The target is an integrase from Clostridium, possibly a single domain of it.

Target sequence: MPIVIGKEKDDDDRLYVTFNYTHDRVERIKRIEGHKWNAIKKHWSIPNNREAIDKIVLTFYDEEVMLDASLI

Starting nanobody, numbered sequentially along the chain: QVQLVESGGGLVQAGGSLRLSCAASGRGFGLLATGWFRQAPGKEREFVAAIIWVPGRDYYADSVKGRFTISRDNAKNTVYLQMNSLKPEDTAVYYCAATNRTSRRGGKEQKYNYWGQGTQVTVSS

Computed backbone of the complex, before any changes:
């Protein structure tokens, strides 16, 4: 199951990041500067910029990363 | 919403060169991985080359390594395929394709969500 990045619906400055849970994936998302857990929507978020997206791809180097249609 | 248009195809002698362009509409193009596929008459479409948005990640089919180079100009929303030392077996319709996902290998056609209409490349002996 890929790591999915998309736009936060109600916050233009954030991207959501979703994945099926593993301990390793959670440890890796915590390496992204500006990561936050959104307890209401039950997903992770990161800053909405190209640098954060690149860091996800680099940090999850052995996994598939998918960009949601909301980003394109 | 992303639309891809190939150009640069044509007729060329063996040993010659061509540069294909894939121009994209849409602001998100710089976030997409982009690849080239080709299809010769009577054959299945095959992978040629791919470039992802993360620097240093470009991939080639073995049959074109050392002869073809994929590159990107993000300011123009354009991906290029420089084809050198062309052979008659390179004759095909070349398709530009893009995907919203990274791939450990750029060659899996089913990962690509956006496709151009193709441009004919004919290499004469």
């Amino acid at each position: 199951m890929p790591i999915v990045i998309g736009k936060e619906k109600d916050d233009d400055d954030r991207l959501y990041v979703t994945f099926n849970y593993t301990h390793d994936r959670v440890e890796r998302i915590k390496r992204i500067e500006g990561h936050k857990w959104n307890a209401i929507k039950k997903h992770w978020s990161i800053p909405n910029n190209r640098e954060a997206i690149d860091k996800i791809v680099l940090t999850f180097y052995d996994e598939e990363v998918m960009l949601d249609a909301s980003l394109i | 919403q992303v639309q891809l248009v190939e150009s640069g195809g044509g007729l060329v002698q063996a040993g010659g060169s061509l540069r294909l362009s894939c121009a994209a509409s849409g602001r998100g193009f710089g976030l997409l991985a982009t690849g080239w596929f080709r299809q010769a008459p009577g054959k299945e479409r095959e992978f040629v080359a791919a470039i992802i948005w993360v620097p240093g990640r470009d991939y080639y089919a073995d049959s074109v390594k050392g002869r073809f180079t994929i590159s990107r100009d993000n300011a123009k929303n354009t991906v290029y395929l420089q084809m050198n030392s062309l052979k008659p077996e390179d004759t095909a319709v070349y398709y530009c394709a893009a995907t919203n996902r990274t791939s450990r290998r750029g060659g899996k056609e089913q990962k690509y969500n956006y496709w151009g209409q193709g441009t004919q490349v004919t290499v004469s002996s």

Every structure and binding outcome described here comes from prediction, not from experiment.

The first candidate, W53Y + T102H, is predicted to be neutral. In the starting design, W53 in CDR2 lies against the target's R50, V57 and L67, and its backbone hydrogen-bonds to R50. Tyrosine holds no consistent contact. In CDR3, histidine keeps T102's packing on target V57 and its backbone pairing with target V65, but loses the side-chain hydrogen bond to the V65 backbone. New contacts from CDR1, F29 with target N49 and L71 and G30 with L71, may offset these losses. The starting design remains the current lead.

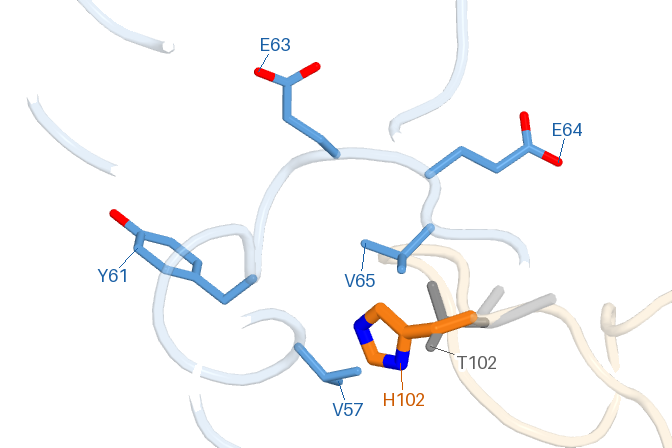
T102H beside target V57, E64 and V65, with the old side chain in gray, the new one in orange and target residues in blue. The close-ups each come from a single predicted structure, whose polar contacts are dashed; only those that persist from model to model count as bonds in the text.

K111R is predicted to leave binding about the same. Lysine and arginine at this CDR3 position both form a salt bridge with target E64, so either positive side chain appears to serve. The lysine stays.

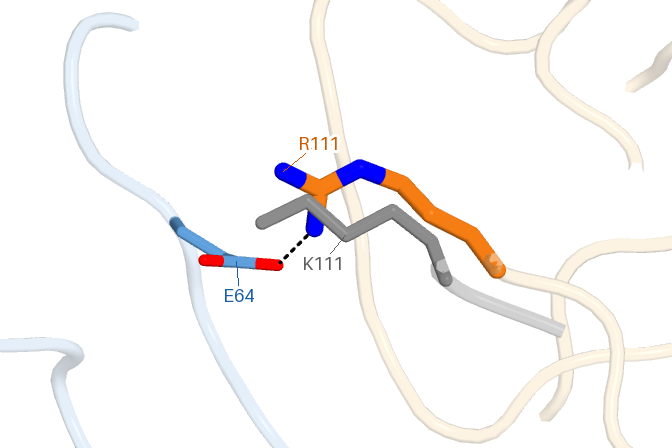
K111R with target E64.

T102M + K111D is predicted to weaken binding greatly, and no reliable complex emerges. Aspartate puts a negative charge where lysine paired with target E64, while methionine replaces the small threonine bonded to the target's V65 backbone with a long chain lacking a hydroxyl. Repulsion and crowding are both plausible, but their effects cannot be separated.

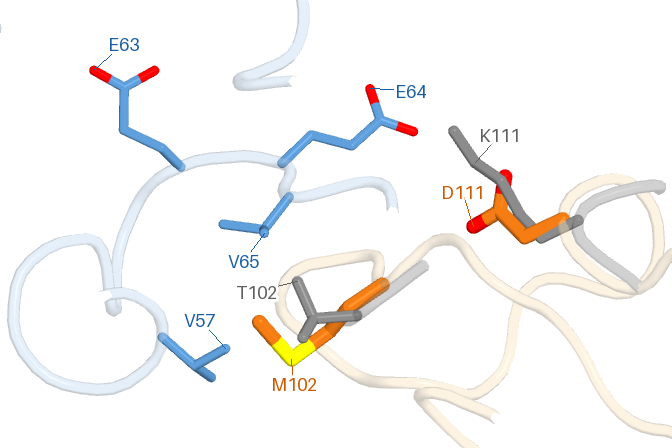
T102M + K111D with target V57, E63, E64 and V65.

N100A is predicted to be deleterious. N100 in CDR3 hydrogen-bonds to the backbone of target L67 through both its own backbone and its side chain. Alanine keeps the backbone pairing and the packing on target L67 and I72, but has no amide to offer, which is the likely cost. The binder's W53 also slips off target R50, and new CDR1 contacts from F29 and L32 do not make up the difference.

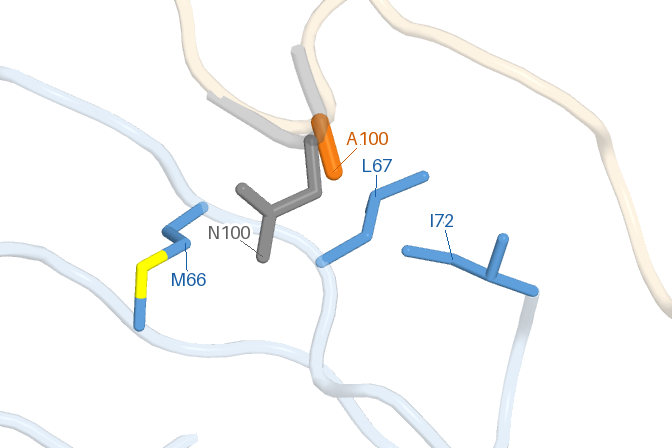
N100A with target M66, L67 and I72.

With V54E, the nanobody is predicted to bind worse. V54 in CDR2 rests on V57 and L58 of a target helix, and glutamate keeps only V57. A charged group probably suits this hydrophobic surface poorly, particularly with the target's own D54 nearby. Elsewhere, the binder's L32 gains target V65 while N100 loses its packing on target L67.

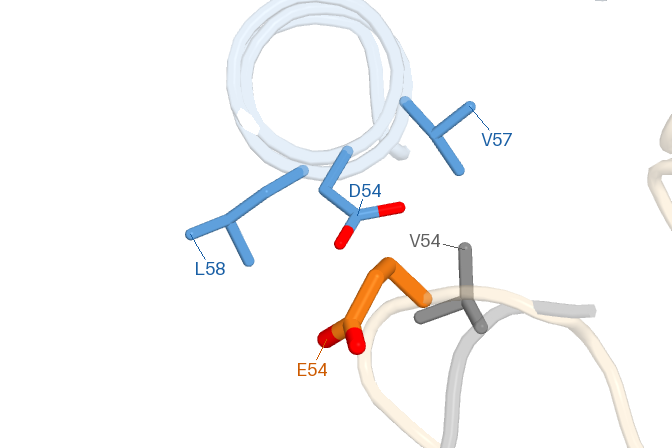
Binder edit V54E with target D54, V57 and L58.

W53L is predicted to weaken binding. Leucine only grazes target R50 and D54, giving up the tryptophan's packing across R50, V57 and L67 and the backbone hydrogen bond to R50. The binder's N100 again stops packing on target L67. Like tyrosine, leucine seems unable to cover the surface that the broad indole ring spans in this pose.

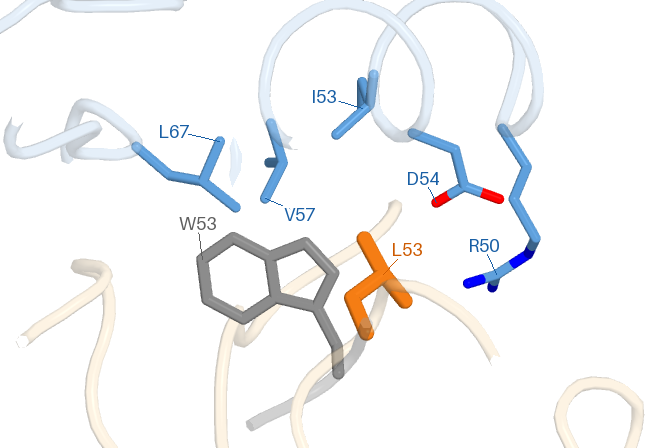
W53L with target R50, I53, D54, V57 and L67.

R101S is predicted to be neutral. R101 in CDR3 forms a salt bridge with target E64 and lies along E64 and M66, whereas serine makes just a hydrogen bond to E64. The positive charge here appears dispensable, perhaps because the binder's K111 also pairs with E64. The edit is not adopted.

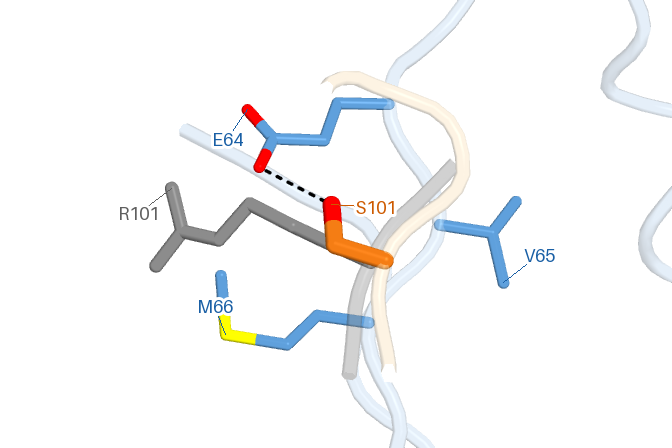
R101S with target E64, V65 and M66.

The N100F candidate is predicted to bind worse. Phenylalanine preserves the backbone pairing with target L67 and packs on L67 and I72, but lacks the side-chain hydrogen bond, and the binder's W53 loses its packing on target R50. A small and a large nonpolar replacement now show the same losses, which points to the asparagine's amide as the useful feature.

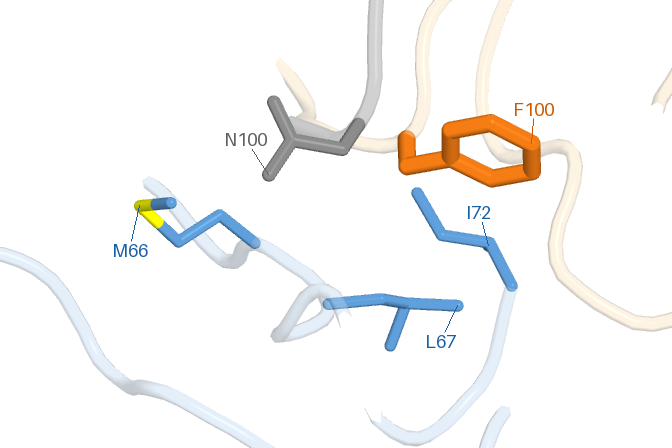
N100F with target M66, L67 and I72.

V54I, a conservative edit, is predicted to be deleterious. Isoleucine touches target V57 and L58 just as valine does, so the contacts do not explain the result. Hydrophobic character alone is evidently not enough at this position.

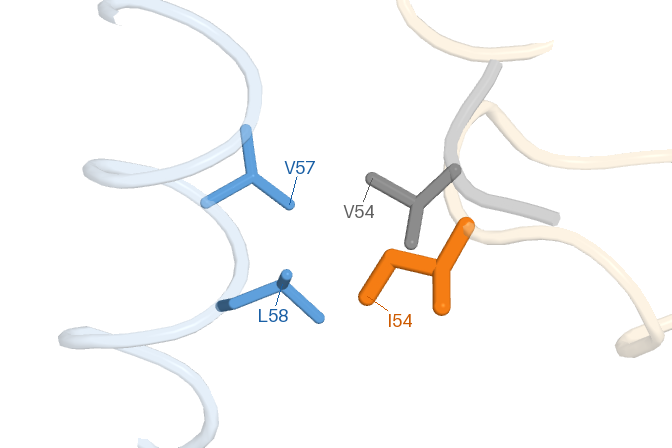
V54I with target V57 and L58.

N100Y + T102L is predicted to weaken binding, and the complex cannot be modelled with confidence. The edits remove the amide and the hydroxyl that reach the backbone of target L67 and V65, and put larger groups in their place. This may disturb CDR3's fit along the target strand, though neither edit can be blamed individually.

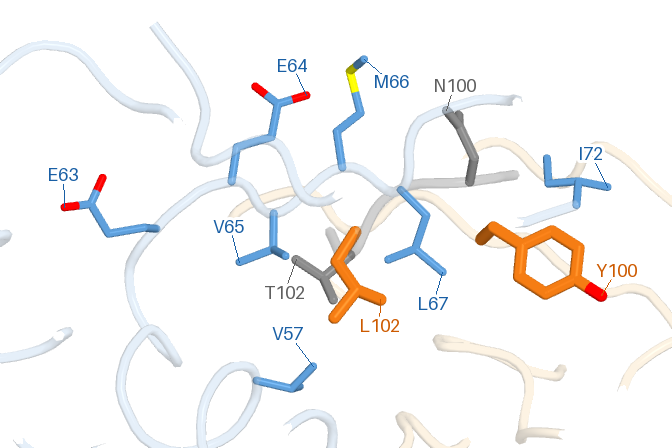
N100Y + T102L with target V57, V65, M66, L67 and I72.

T102H on its own is predicted to bind worse. Histidine again keeps target V57 and the backbone pairing with V65 while losing the threonine's side-chain hydrogen bond. The binder's R27 also comes close to target K7, bringing positive charges together. The ring may be too bulky beside the strand, and the neutral prediction with W53Y suggests that its cost depends on how the neighboring loops settle.

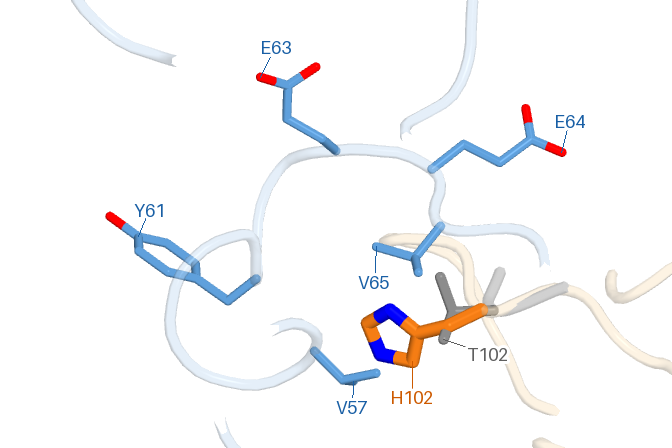
T102H with target V57, Y61, E64 and V65.

L32V is predicted to be deleterious. L32 in CDR1 packs on target I72, while the shorter valine touches target L67 instead. The contact stays hydrophobic, so leucine's extra reach or its shape is probably what matters.

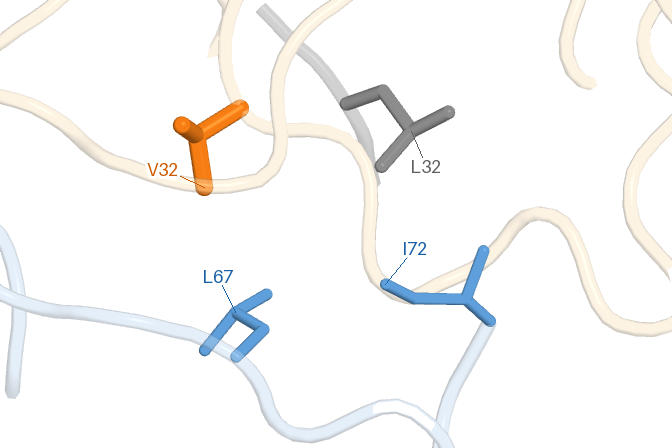
L32V with target L67 and I72.

For G28F + R101H, predicted binding is essentially unchanged. G28 in CDR1 only brushes target L71 and I72, and phenylalanine adds packing on target I53 and L71. Histidine at 101 still lies along target E64 and M66, with a hydrogen bond to E64 in place of the salt bridge. The binder's R27 gains a hydrogen bond to target N48 but also approaches the like-charged K7. Gains and losses may cancel, and the starting design is still the current lead.

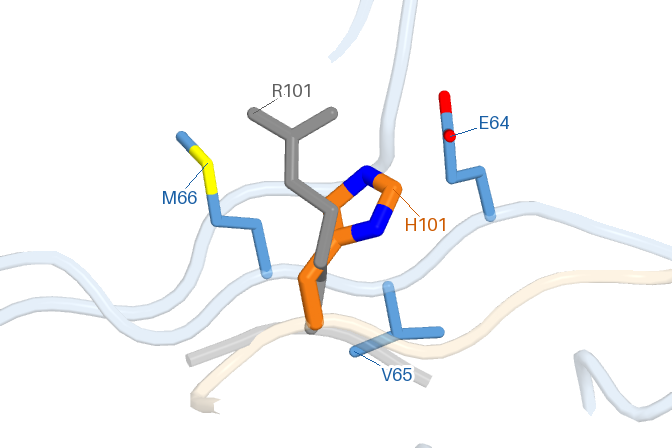
R101H with target E64, V65 and M66.

N113I is predicted to strengthen binding greatly. The asparagine, late in CDR3, has no lasting contact with the target, whereas isoleucine packs on the target's terminal I72. Giving that nonpolar side chain a nonpolar partner is a likely source of the gain, although the wider interface shifts too. The binder's F29 picks up target N49, L32 picks up V65, and P55 picks up L58. In exchange, packing is lost between binder W53 and target R50, binder V54 and target V57, and binder N100 and target L67. This candidate becomes the current lead.

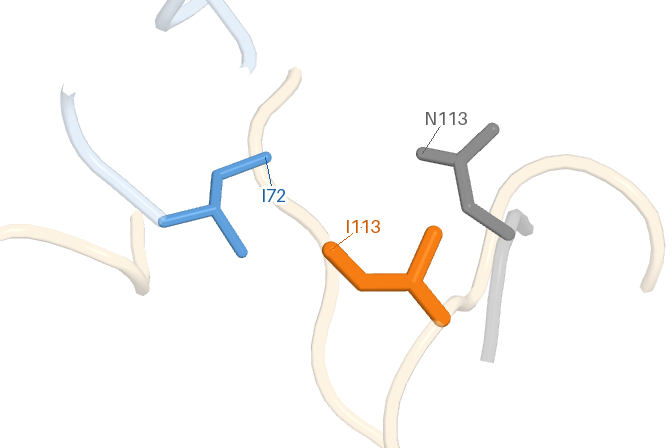
N113I with target I72.

L31I, made on that new lead, is predicted to be beneficial. Either residue at this CDR1 position hydrogen-bonds to target R50 through its backbone, and no new contact accounts for the gain. The beta-branched side chain might help shape the loop, but that is conjecture. The edit is carried forward alongside N113I.

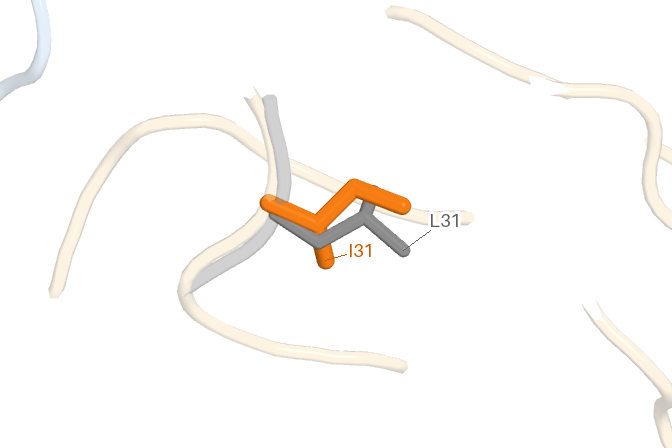
L31I, with no target residue near enough to be drawn.

L32W is predicted to bind far worse, with no dependable placement on the target. In the current lead, L32 sits among the target's V57, V65 and L67, where helix and strand meet. Tryptophan is probably too large for that space. Together with the earlier valine result, this suggests a site that is particular about size.

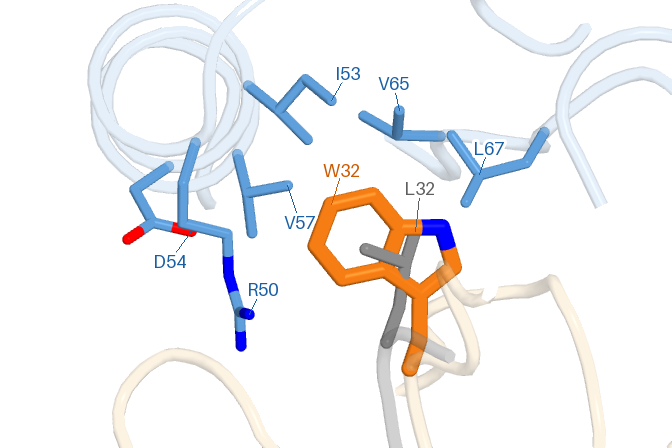
L32W with target R50, I53, V57, V65 and L67.

R101W + T102A is predicted to strengthen binding. Tryptophan gives up the salt bridge to target E64 but spreads across P2, E64 and M66 on the target, and the binder's S103 gains a hydrogen bond to E64. Alanine keeps the backbone pairing with target V65 while losing the threonine's side-chain hydrogen bond and its packing on target V57. That hydroxyl is therefore not essential in this setting, and the earlier setbacks at 102 may owe more to bulk. Neither edit is tested alone, so the credit belongs to the pair, and both enter the current lead.

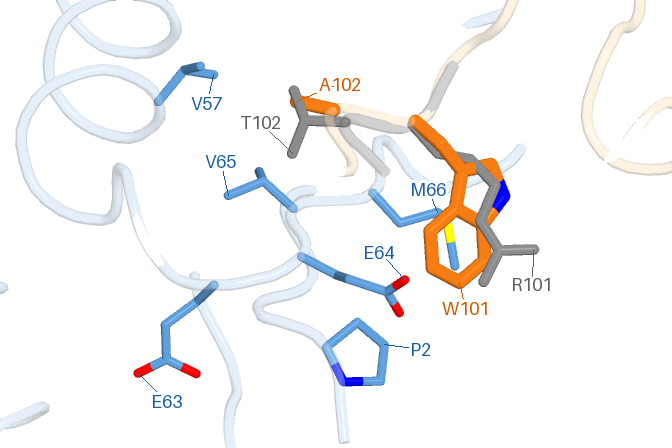
R101W + T102A with target P2, V57, E64, V65 and M66.

L32W, now applied to this updated lead, is predicted to be strongly deleterious. Leucine still nestles against target V57, V65 and L67, and tryptophan again yields no credible complex. Shrinking the side chain at binder position 102, which also bordered target V57, does not appear to make room for it.

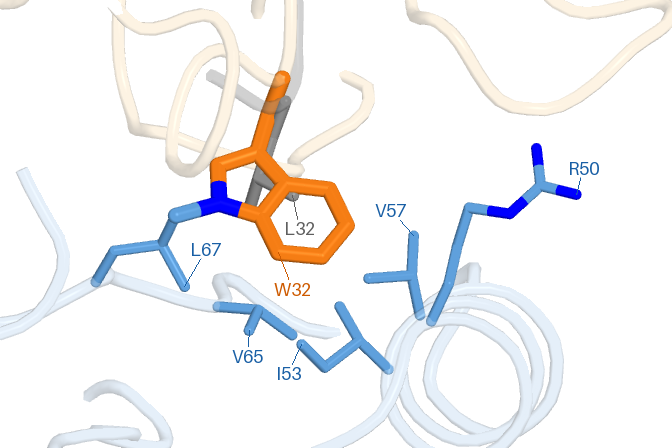
L32W with target R50, I53, V57, V65 and L67.

P55T is predicted to make little difference to binding. Threonine in CDR2 packs on target L58 as proline does. The salt bridge to target E64 passes from the binder's K111 to its R105, while binder R57 loses its packing on target Y61 and binder R104 its packing on target D62. These peripheral contacts seem able to rearrange at little cost, and the proline is kept.

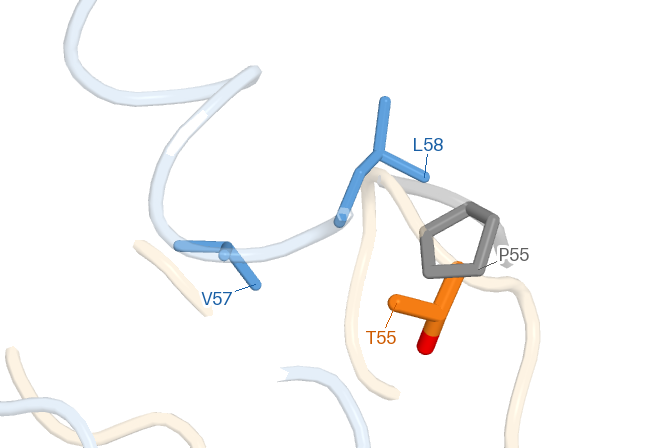
P55T with target V57 and L58.

The best design overall carries L31I + R101W + T102A + N113I. It is predicted to bind far better than the starting nanobody, and its interface is modelled with confidence.

Final sequence: QVQLVESGGGLVQAGGSLRLSCAASGRGFGILATGWFRQAPGKEREFVAAIIWVPGRDYYADSVKGRFTISRDNAKNTVYLQMNSLKPEDTAVYYCAATNWASRRGGKEQKYIYWGQGTQVTVSS

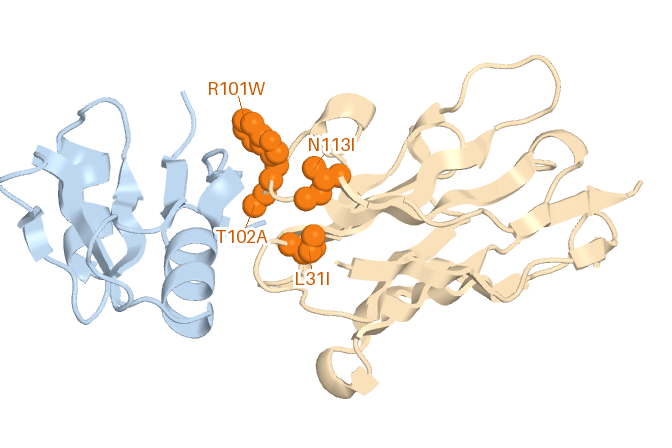
The whole final complex, with the target in pale blue, the binder in pale orange and the side chains that differ from the start as orange spheres.

The predictions favor a binder that pairs its backbone with the target's V65 to L67 strand and covers the hydrophobic surface around it. In CDR3, that means asparagine at 100, whose amide also reaches the L67 backbone, and a small residue at 102. Position 101 needs no charge, and tryptophan over target P2, E64 and M66 does well in combination with alanine at 102. Isoleucine at 113, against target I72, gives the largest predicted gain. Target E64 keeps a positive partner in binder K111, where arginine also serves in the starting design.

In CDR1, the predictions favor leucine at 32 against target V57, V65 and L67, and isoleucine at 31. The backbone of binder G28, F29 and I31 hydrogen-bonds to target R50, while the F29 ring covers target N49, R50, I53 and L71. In CDR2, valine at 54 is preferred beside target L58, and position 55 accepts proline or threonine. Binder W53 fares better than leucine in the starting pose, though it is not among the final design's main contacts.

The edits to avoid, on these predictions, are a shorter or much larger side chain at 32, nonpolar replacements for N100, and glutamate or isoleucine at 54. Bulky residues at 102 are also suspect, as is a negative charge at 111 facing target E64, although that charge is tested only alongside another edit.